Our target is a DUF2283 domain-containing protein from a Chloroflexota bacterium: MKIQYDDEVDALYILLKDSQPVDARDIGEGVVADFDEQGDIVGLEVLYAAEKLGLESILTVTIDTMLVDQPS

We start from this antibody Fv, with heavy (HC) and light (LC) chains each numbered sequentially: VH: EVQLQQSGPELVKPGASVKVSCKASGYTFTDYRMYWVKQSHGKSLEWIGYIGPRSGRISYNQKFKGKATLTVDKSSSTAFMHLNSLTSEDSAVYYCARFRRFFPFYLDYWGQGTSVTVSS VL: DIVLTQSPASLAVSLGQRATISCKASQSVSDEFGDLPNWYQQKPGQPPKLLIYAESYRASAIPARFSGSGSGTDFTLNIHPVQEEDAATYYCQQNRKYSLTFGGGTKLEIK

Here is the predicted structure of the unmutated complex.
């Protein structure tokens, strides 16, 4: 997973899969989901990212395994 | 409606300077990079540079460093390109164009073009 | 820098036939999404207009006779069947890290 921030336009790009996007769907509120030819999600684009989330939030990544909600 | 309105044609002498303007309307000027593109008659398109709308940072095509200077006036939503020390090789149509900030990435709106003719 | 080499520089195609335009990139970019090339059409006296993005996807309102394809660093634009309004110059373009590269252009004439 790769995260890129473009401070020139305040856009956050989250690359979820190493595959080229071919389709983009506007989720609304400045969020765009990108899909590859197989229809798999490959990226998220968040416009106005620092405005929405704050700069420190987009510069900090925490990966936490949540065990509270373990189905099955 | 997004529009990029460029200044009119320029006829100039060798060694002179020219400043081309590009007034943006129909969108928030500081949300998008503004590019400048050169097209000599019968020749390909050449990227000159862009200016970052929020930071004001400029990236130039190395070929145009020292030839072109890009500026913006945020209060009037206008981009400018200054060309110095003009020669006949600078005679071209110059476009301003807006670059999309999300996929698909391309120049989505173009100015009408400004013809610059350097008469020798 | 990535160099885009278009061929041919010009071609003349009979009405209703196929025009095939080649664009070869000097390298590809593995670390940037959306690196697949775009194709633009430019008619005299007008700014360029987007035809194809991401190698093979038609822009809004672009007729199905325009198609793009590619493999690795080799990309093609096909126009079939060619119509009179297709007389124009065609450019491939890519934009790694916001640095734009245009191909040299291909002038299409209808004979």
């Amino acid at each position: 997973m790769k995260i890129q921030y473009d401070d020139e336009v305040d856009a956050l790009y989250i690359l979820l899969k190493d595959s080229q996007p071919v389709d983009a769907r506007d989720i609304g509120e400045g969020v765009v989901a990108d899909f590859d030819e197989q229809g798999d999600i490959v990226g998220l684009e968040v416009l106005y990212a620092a405005e929405k989330l704050g700069l420190e939030s987009i510069l900090t990544v925490t990966i936490d395994t949540m065990l509270v909600d373990q189905p099955s | 409606e997004v529009q990029l309105q460029q200044s009119g044609p320029e006829l100039v002498k060798p060694g002179a300077s020219v400043k081309v303007s590009c007034k943006a309307s129909g969108y928030t000027f500081t949300d998008y990079r503004m590019y400048w593109v050169k097209q000599s008659h019968g020749k390909s398109l050449e990227w000159i540079g862009y200016i970052g709308p929020r930071s004001g940072r400029i990236s130039y095509n190395q070929k145009f460093k020292g030839k072109a200077t890009l500026t913006v006036d945020k209060s009037s939503s206008t981009a400018f390109m200054h060309l110095n020390s003009l020669t006949s090789e600078d005679s071209a149509v110059y476009y301003c164009a807006r670059f999309r900030r999300f996929f698909p990435f391309y120049l989505d709106y173009w100015g009408q073009g400004t013809s610059v003719t350097v008469s020798s | 820098d990535i160099v885009l080499t278009q061929s041919p520089a010009s071609l003349a195609v009979s009405l209703g036939q196929r025009a095939t335009i080649s664009c070869k990139a000097s390298q590809s970019v593995s670390d940037e999404f959306g690196d697949l090339p775009n194709w633009y059409q430019q008619k005299p006296g007008q700014p360029p207009k987007l035809l194809i993005y991401a190698e093979s996807y038609r822009a809004s309102a672009i007729p199905a006779r325009f198609s793009g394809s590619g493999s690795g660093t080799d990309f093609t634009l096909n126009i079939h069947p060619v119509q009179e309004e297709d007389a124009a110059t065609y450019y491939c373009q890519q934009n790694r890290k916001y640095s734009l590269t245009f191909g040299g252009g291909t002038k299409l004439e209808i004979k």

Every structure and outcome here comes from a model's prediction, and none from an experiment.

## Candidate 1

We begin with HC Arg101Phe and LC Tyr57Phe, which together are predicted to impair binding severely. In the starting design, our first baseline, HC Arg101 lies against target Val9, Leu47 and Tyr48, with hydrogen bonds to Tyr48 and, through its backbone, Tyr13. LC Tyr57 touches target Val22.

The variant cannot be placed reliably. Losing a charged hydrogen-bond donor may be the problem, but we cannot separate the two substitutions.

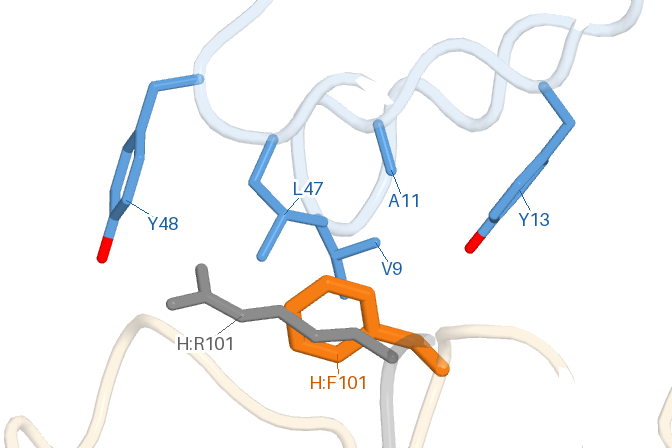
HC Arg101Phe is overlaid on the baseline pose, old side chain gray and new orange, with target Val9, Tyr13, Leu47 and Tyr48 in blue. Throughout, dashed lines are the polar contacts of just the one model drawn; only those that persist from model to model count as bonds in the text.

## Candidate 2

LC Phe33Tyr with LC Leu36Pro leaves predicted binding about the same. The phenylalanine rests against target Tyr13, Leu15, Pro21 and Glu45, whereas the more polar tyrosine finds no lasting partner. Proline keeps leucine's contact with target Gln20, and HC Arg54 settles against target Asp10. The contacts don't explain why losing the ring's packing costs so little. We keep the baseline.

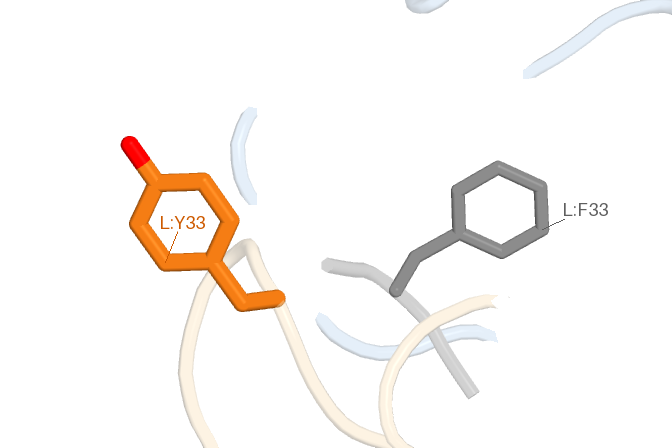
LC Phe33Tyr is shown with the old binder overlaid on the new pose and no target residue close enough to draw.

## Candidate 3

With HC Phe102Val alone, the design is expected to be a stronger binder. In this third heavy-chain loop, CDR-H3, phenylalanine touches target Val32 and Leu47, while valine touches Glu45 and Leu47. A compact hydrophobic side chain may fit more easily against these target strands. This becomes the baseline.

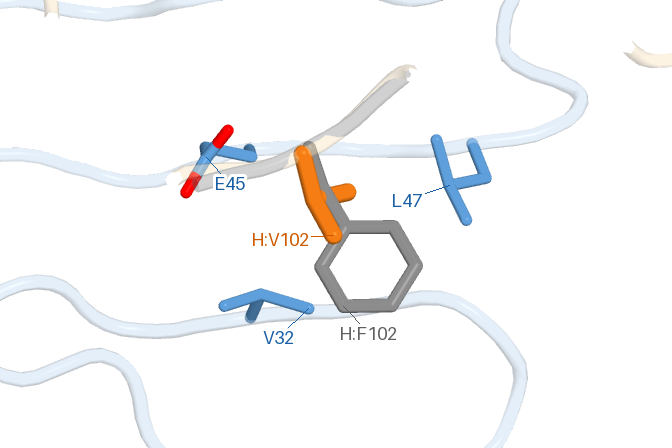
HC Phe102Val appears with target Val32, Glu45 and Leu47.

## Candidate 4

Next come HC Phe103Tyr and LC Tyr98Gln, and the pair underperforms in silico. The new HC tyrosine adds hydrogen bonds to target Gln20 and the Pro21 backbone, but loses Ala24. In CDR-L3, glutamine drops the bond that LC Tyr98 makes to target Asp6. The added polar contacts may not repay those losses, and we keep neither substitution.

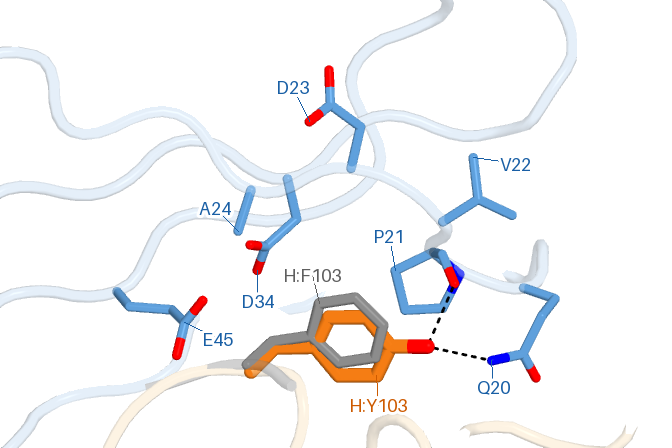
HC Phe103Tyr is drawn among target Gln20, Pro21, Val22, Ala24 and Glu45.

## Candidate 5

HC Arg33Lys, in CDR-H1, is predicted to diminish binding. Both side chains form a salt bridge with target Asp6, but only arginine also lies against Glu8. Charge alone seems insufficient: arginine's broad, flat guanidinium group probably helps it engage both residues. Arginine stays.

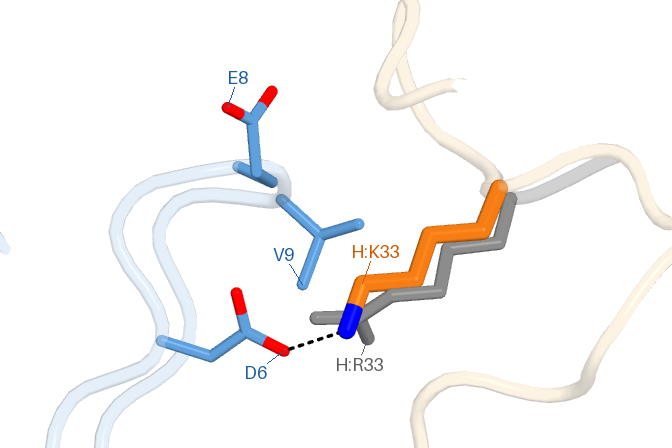
HC Arg33Lys is shown beside target Asp6, Glu8 and Val9.

## Candidate 6

Combine LC Phe33Gln with LC Tyr53Asp, and we expect a much weaker binder. In the baseline, LC Phe33 meets target Tyr13 and Leu15, while framework residue LC Tyr53 hydrogen-bonds to the target's Val22 backbone. No dependable pose emerges afterward. Replacing both rings with polar groups plausibly sacrifices packing and reach, so we move on without them.

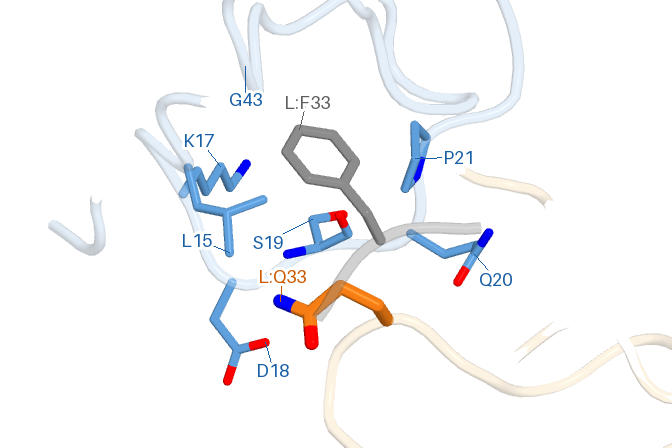
LC Phe33Gln is overlaid on the baseline pose near target Leu15, Gln20 and Pro21.

## Candidate 7

HC Phe103Trp performs about as well as the baseline in silico. Phenylalanine contacts target Pro21, Val22 and Ala24; with tryptophan the pose shifts, and the ring meets Tyr13, Leu15 and Pro21. HC Phe105 gains target Gln4, but HC Arg101 loses both hydrogen bonds. Gains and losses appear to cancel, and the baseline stands.

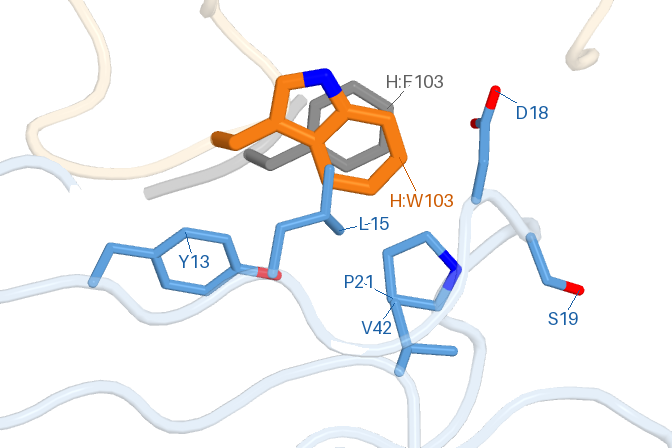
HC Phe103Trp appears near target Tyr13, Leu15 and Pro21, with the old binder overlaid on the new pose.

## Candidate 8

Now take HC Arg33Asn, HC Val102Lys, HC Phe103His and LC Phe33Ile, a set predicted to diminish binding sharply. Asparagine cannot reproduce arginine's salt bridge to target Asp6. Lysine puts a charge where valine meets target Glu45 and Leu47, and both phenylalanines that cover target side chains are replaced. Without a trustworthy pose we cannot apportion blame, and all four are dropped.

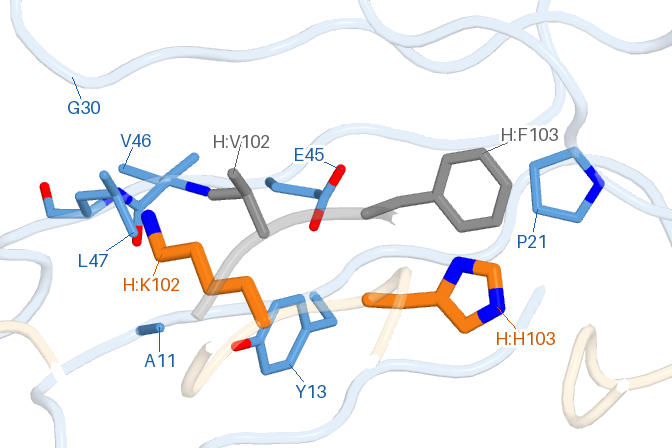
HC Phe103His and HC Val102Lys are overlaid on the baseline pose near target Tyr13, Pro21, Glu45 and Leu47.

## Candidate 9

HC Gly52Glu with LC Phe33Tyr underperforms badly in silico. The baseline glycine, in CDR-H2, only grazes target Glu8, and the phenylalanine sits against target Tyr13 and Leu15. The variant's placement is uncertain, but glutamate could crowd and repel target Glu8. The tyrosine's tolerance in candidate 2 supports that reading, although the background differs. Neither is retained.

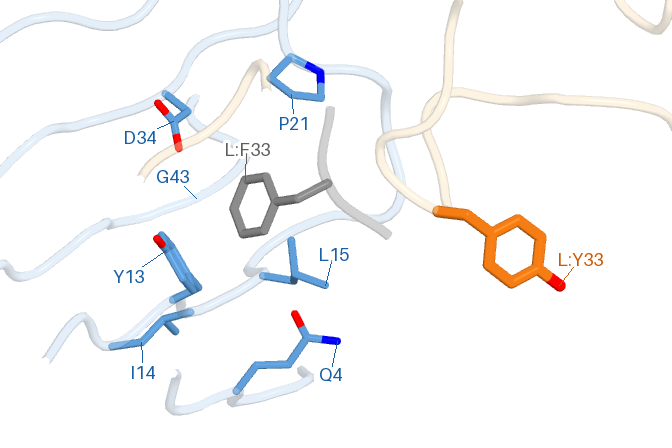
LC Phe33Tyr is overlaid on the baseline pose near target Gln4, Tyr13 and Leu15.

## Candidate 10

The design carrying HC Thr30Asp, HC Arg54Asp, HC Val102Pro and LC Ser30Asn is expected to be a far weaker binder. Neither position 30 holds the target in the baseline, but HC Arg54 lies against target Glu8 and Asp10, where aspartate would face like charges. Proline might also distort CDR-H3 beside target Glu45 and Leu47. We have no reliable pose to check either idea, and the baseline is unchanged.

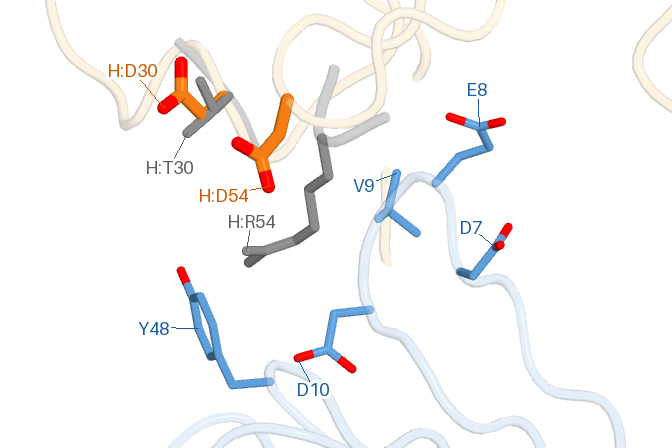
HC Arg54Asp and HC Thr30Asp are overlaid on the baseline pose near target Glu8, Asp10 and Tyr48.

## Candidate 11

Together, HC Arg57Lys and LC Tyr57Trp are predicted to boost binding. Lysine gives up arginine's salt bridges to target Asp7 and Glu8. In CDR-L2, tryptophan trades tyrosine's contacts with target Val22 and Glu37 for packing along Ser19, Gln20 and Pro21.

The pose shifts, bringing HC Val102 and HC Phe103 onto target Tyr13, while HC Arg101 loses its hydrogen bonds. The broad indole and rearranged packing may outweigh the lost polar contacts, though neither substitution is tested alone. Both enter the baseline.

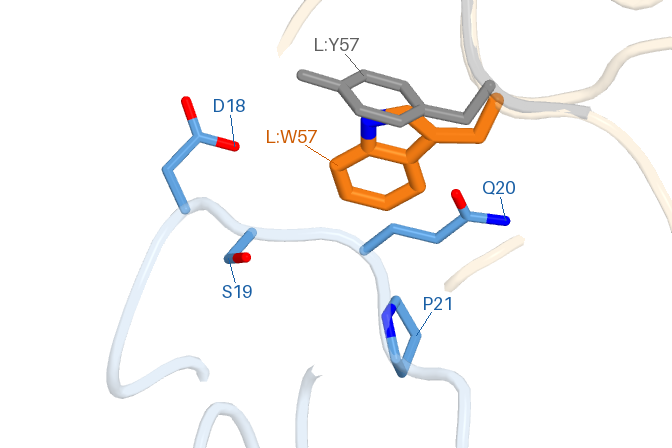
LC Tyr57Trp appears beside target Ser19, Gln20 and Pro21, with the old binder overlaid on the new pose.

## Candidate 12

HC Phe103Trp returns on this baseline, with essentially no change in predicted binding. Either ring rests on target Tyr13 and Leu15, suggesting that phenylalanine already covers this patch adequately. A new salt bridge from HC Arg100 to target Glu45 brings no evident advantage, so the baseline holds.

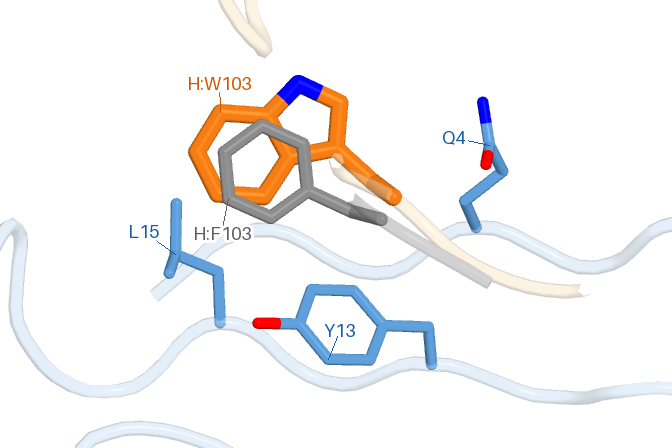
HC Phe103Trp is drawn with target Gln4, Tyr13 and Leu15.

## Candidate 13

Here we have HC Arg33Lys, HC Arg54Lys, HC Ser55Tyr and LC Tyr53Glu, which are predicted to impair binding greatly. Yet HC Lys33 forms salt bridges with target Asp6 and Glu8, HC Lys54 reaches target Glu51, and LC Glu53 preserves a bond to target Gln20.

HC Tyr55 exchanges serine's hydrogen bond to target Glu8 for contact with Asp10, and LC Tyr98 switches from target Asp6 to Gln4. These contacts don't explain so large a drop, though HC Arg33Lys is also unfavorable alone in candidate 5. We discard the set.

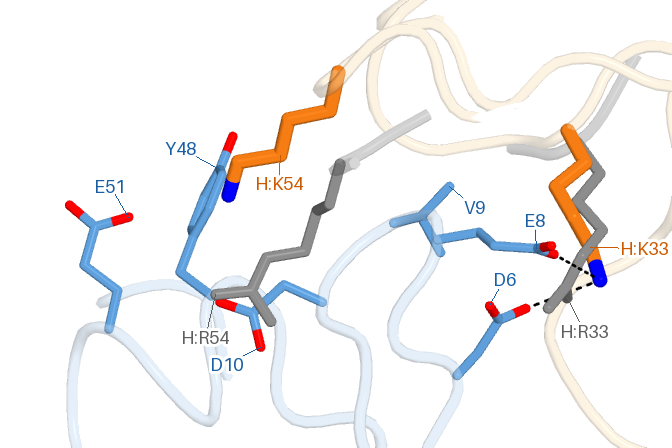
HC Arg54Lys and HC Arg33Lys appear near target Asp6, Glu8 and Glu51, with the old binder overlaid on the new pose.

## Candidate 14

A much weaker binder is expected from HC Arg101Ile plus LC Tyr53Leu. The baseline arginine lies along target Val9 and Leu47, and the tyrosine hydrogen-bonds to target Gln20. The variant has no convincing pose, but isoleucine lacks arginine's reach and charge, and leucine has no hydroxyl. Either loss could matter, and we keep the original residues.

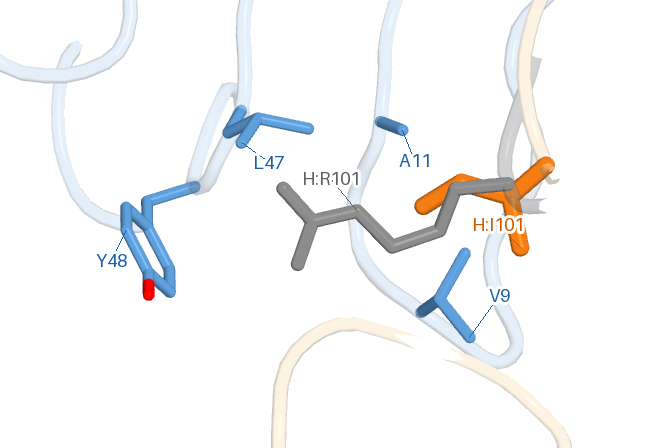
HC Arg101Ile is shown with target Val9, Ala11, Leu47 and Tyr48.

## Candidate 15

With HC Gly52Ala, HC Phe103Trp, LC Ser30Arg and LC Glu32Ser, the design outperforms the baseline in silico. Alanine's methyl group rests against target Glu8, which glycine hardly reaches. That glutamate also gains a salt bridge from HC Arg33 and a hydrogen bond from HC Tyr50, while losing one from HC Ser55.

HC Trp103 keeps target Tyr13 and Leu15, LC Ser32 preserves a backbone bond to target Lys2, and LC position 30 still has no stable partner. Closer packing around target Glu8 may help, as may a more positive charge facing an acidic target, but no single substitution can take credit. We carry all four forward.

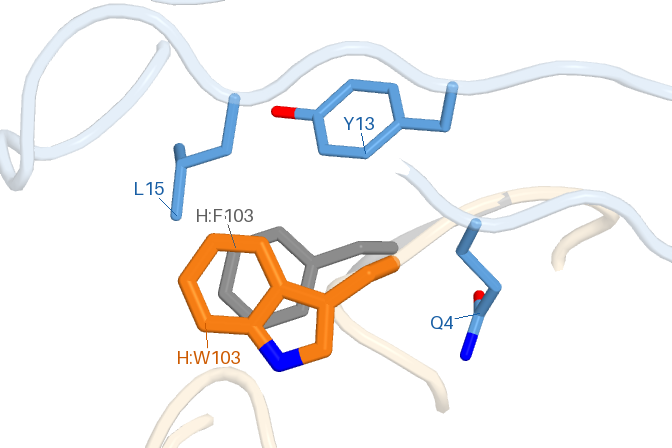
HC Phe103Trp sits beside target Gln4, Tyr13 and Leu15.

## Candidate 16

Predicted binding holds roughly level with LC Ser32Thr and LC Tyr98Arg. Threonine keeps the bond to target Lys2, understandably, since it uses the binder's backbone. Arginine replaces tyrosine's hydrogen bond to target Asp6 with a salt bridge, perhaps an even trade once the cost of shedding water is paid. Neither is adopted.

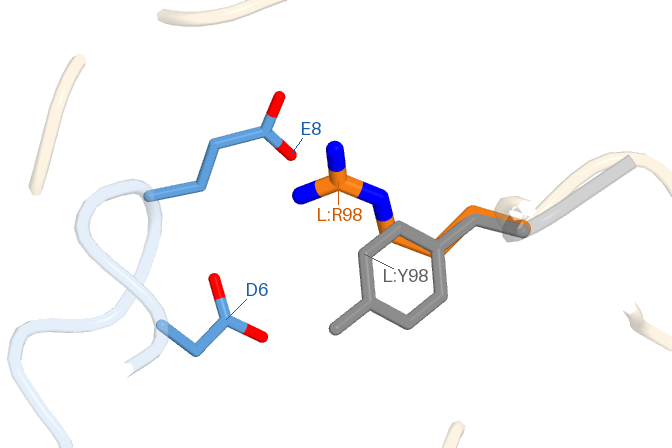
LC Tyr98Arg is drawn with target Asp6 and Glu8.

## Candidate 17

HC Tyr50Lys roughly matches the baseline in silico. A salt bridge to target Glu8 replaces tyrosine's hydrogen bond and packing there. Elsewhere, HC Arg100 loses target Glu45 and LC Tyr98 loses target Asp6, which may offset any benefit. Tyrosine stays.

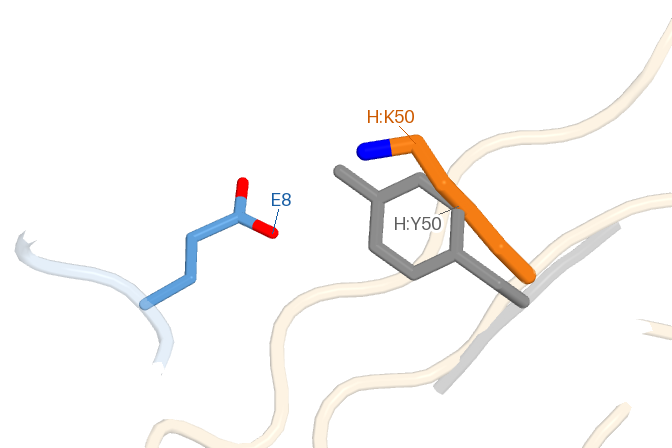
HC Tyr50Lys appears beside target Glu8.

## What this target wants

Our best design overall is candidate 15: VH: EVQLQQSGPELVKPGASVKVSCKASGYTFTDYRMYWVKQSHGKSLEWIGYIAPRSGKISYNQKFKGKATLTVDKSSSTAFMHLNSLTSEDSAVYYCARFRRVWPFYLDYWGQGTSVTVSS VL: DIVLTQSPASLAVSLGQRATISCKASQSVRDSFGDLPNWYQQKPGQPPKLLIYAESWRASAIPARFSGSGSGTDFTLNIHPVQEEDAATYYCQQNRKYSLTFGGGTKLEIK

It carries HC Gly52Ala, Arg57Lys, Phe102Val and Phe103Trp, with LC Ser30Arg, Glu32Ser and Tyr57Trp. It is expected to be a far stronger binder than the start, although its modelled interface is only moderately confident.

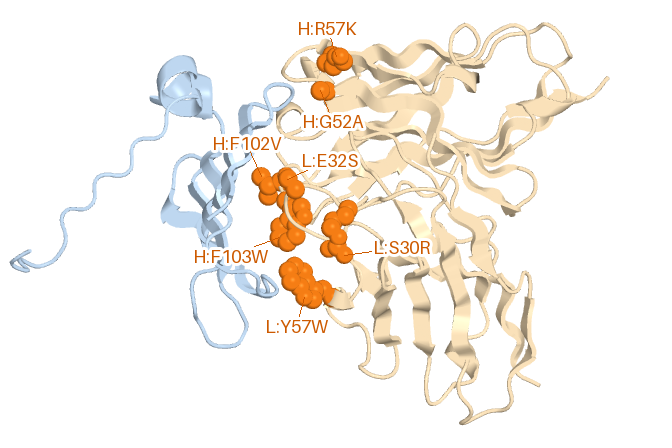
The whole final complex shows the target in pale blue, the binder in pale orange and the substituted side chains as orange spheres.

Around target Asp6, Glu8 and Asp10, the predictions favor positive charges and hydrogen-bond donors: arginine at HC 33 and HC 54, tyrosine or lysine at HC 50, and tyrosine or arginine at LC 98, with a small alanine at HC 52.

Across target Tyr13, Leu15, Glu45 and Leu47, they favor arginine at HC 101, compact valine at HC 102, phenylalanine or tryptophan at HC 103, and an aromatic ring at LC 33. Along the target's Ser19 to Pro21 loop, they favor LC Trp57 and LC Tyr53.

They argue against acidic residues at HC 52 or HC 54, replacing HC Arg33 or HC Arg101, and removing the rings at LC 33 or LC 53. Most of these preferences come from combined substitutions and remain inferences. Throughout, an extra salt bridge or hydrogen bond is no guarantee of stronger predicted binding.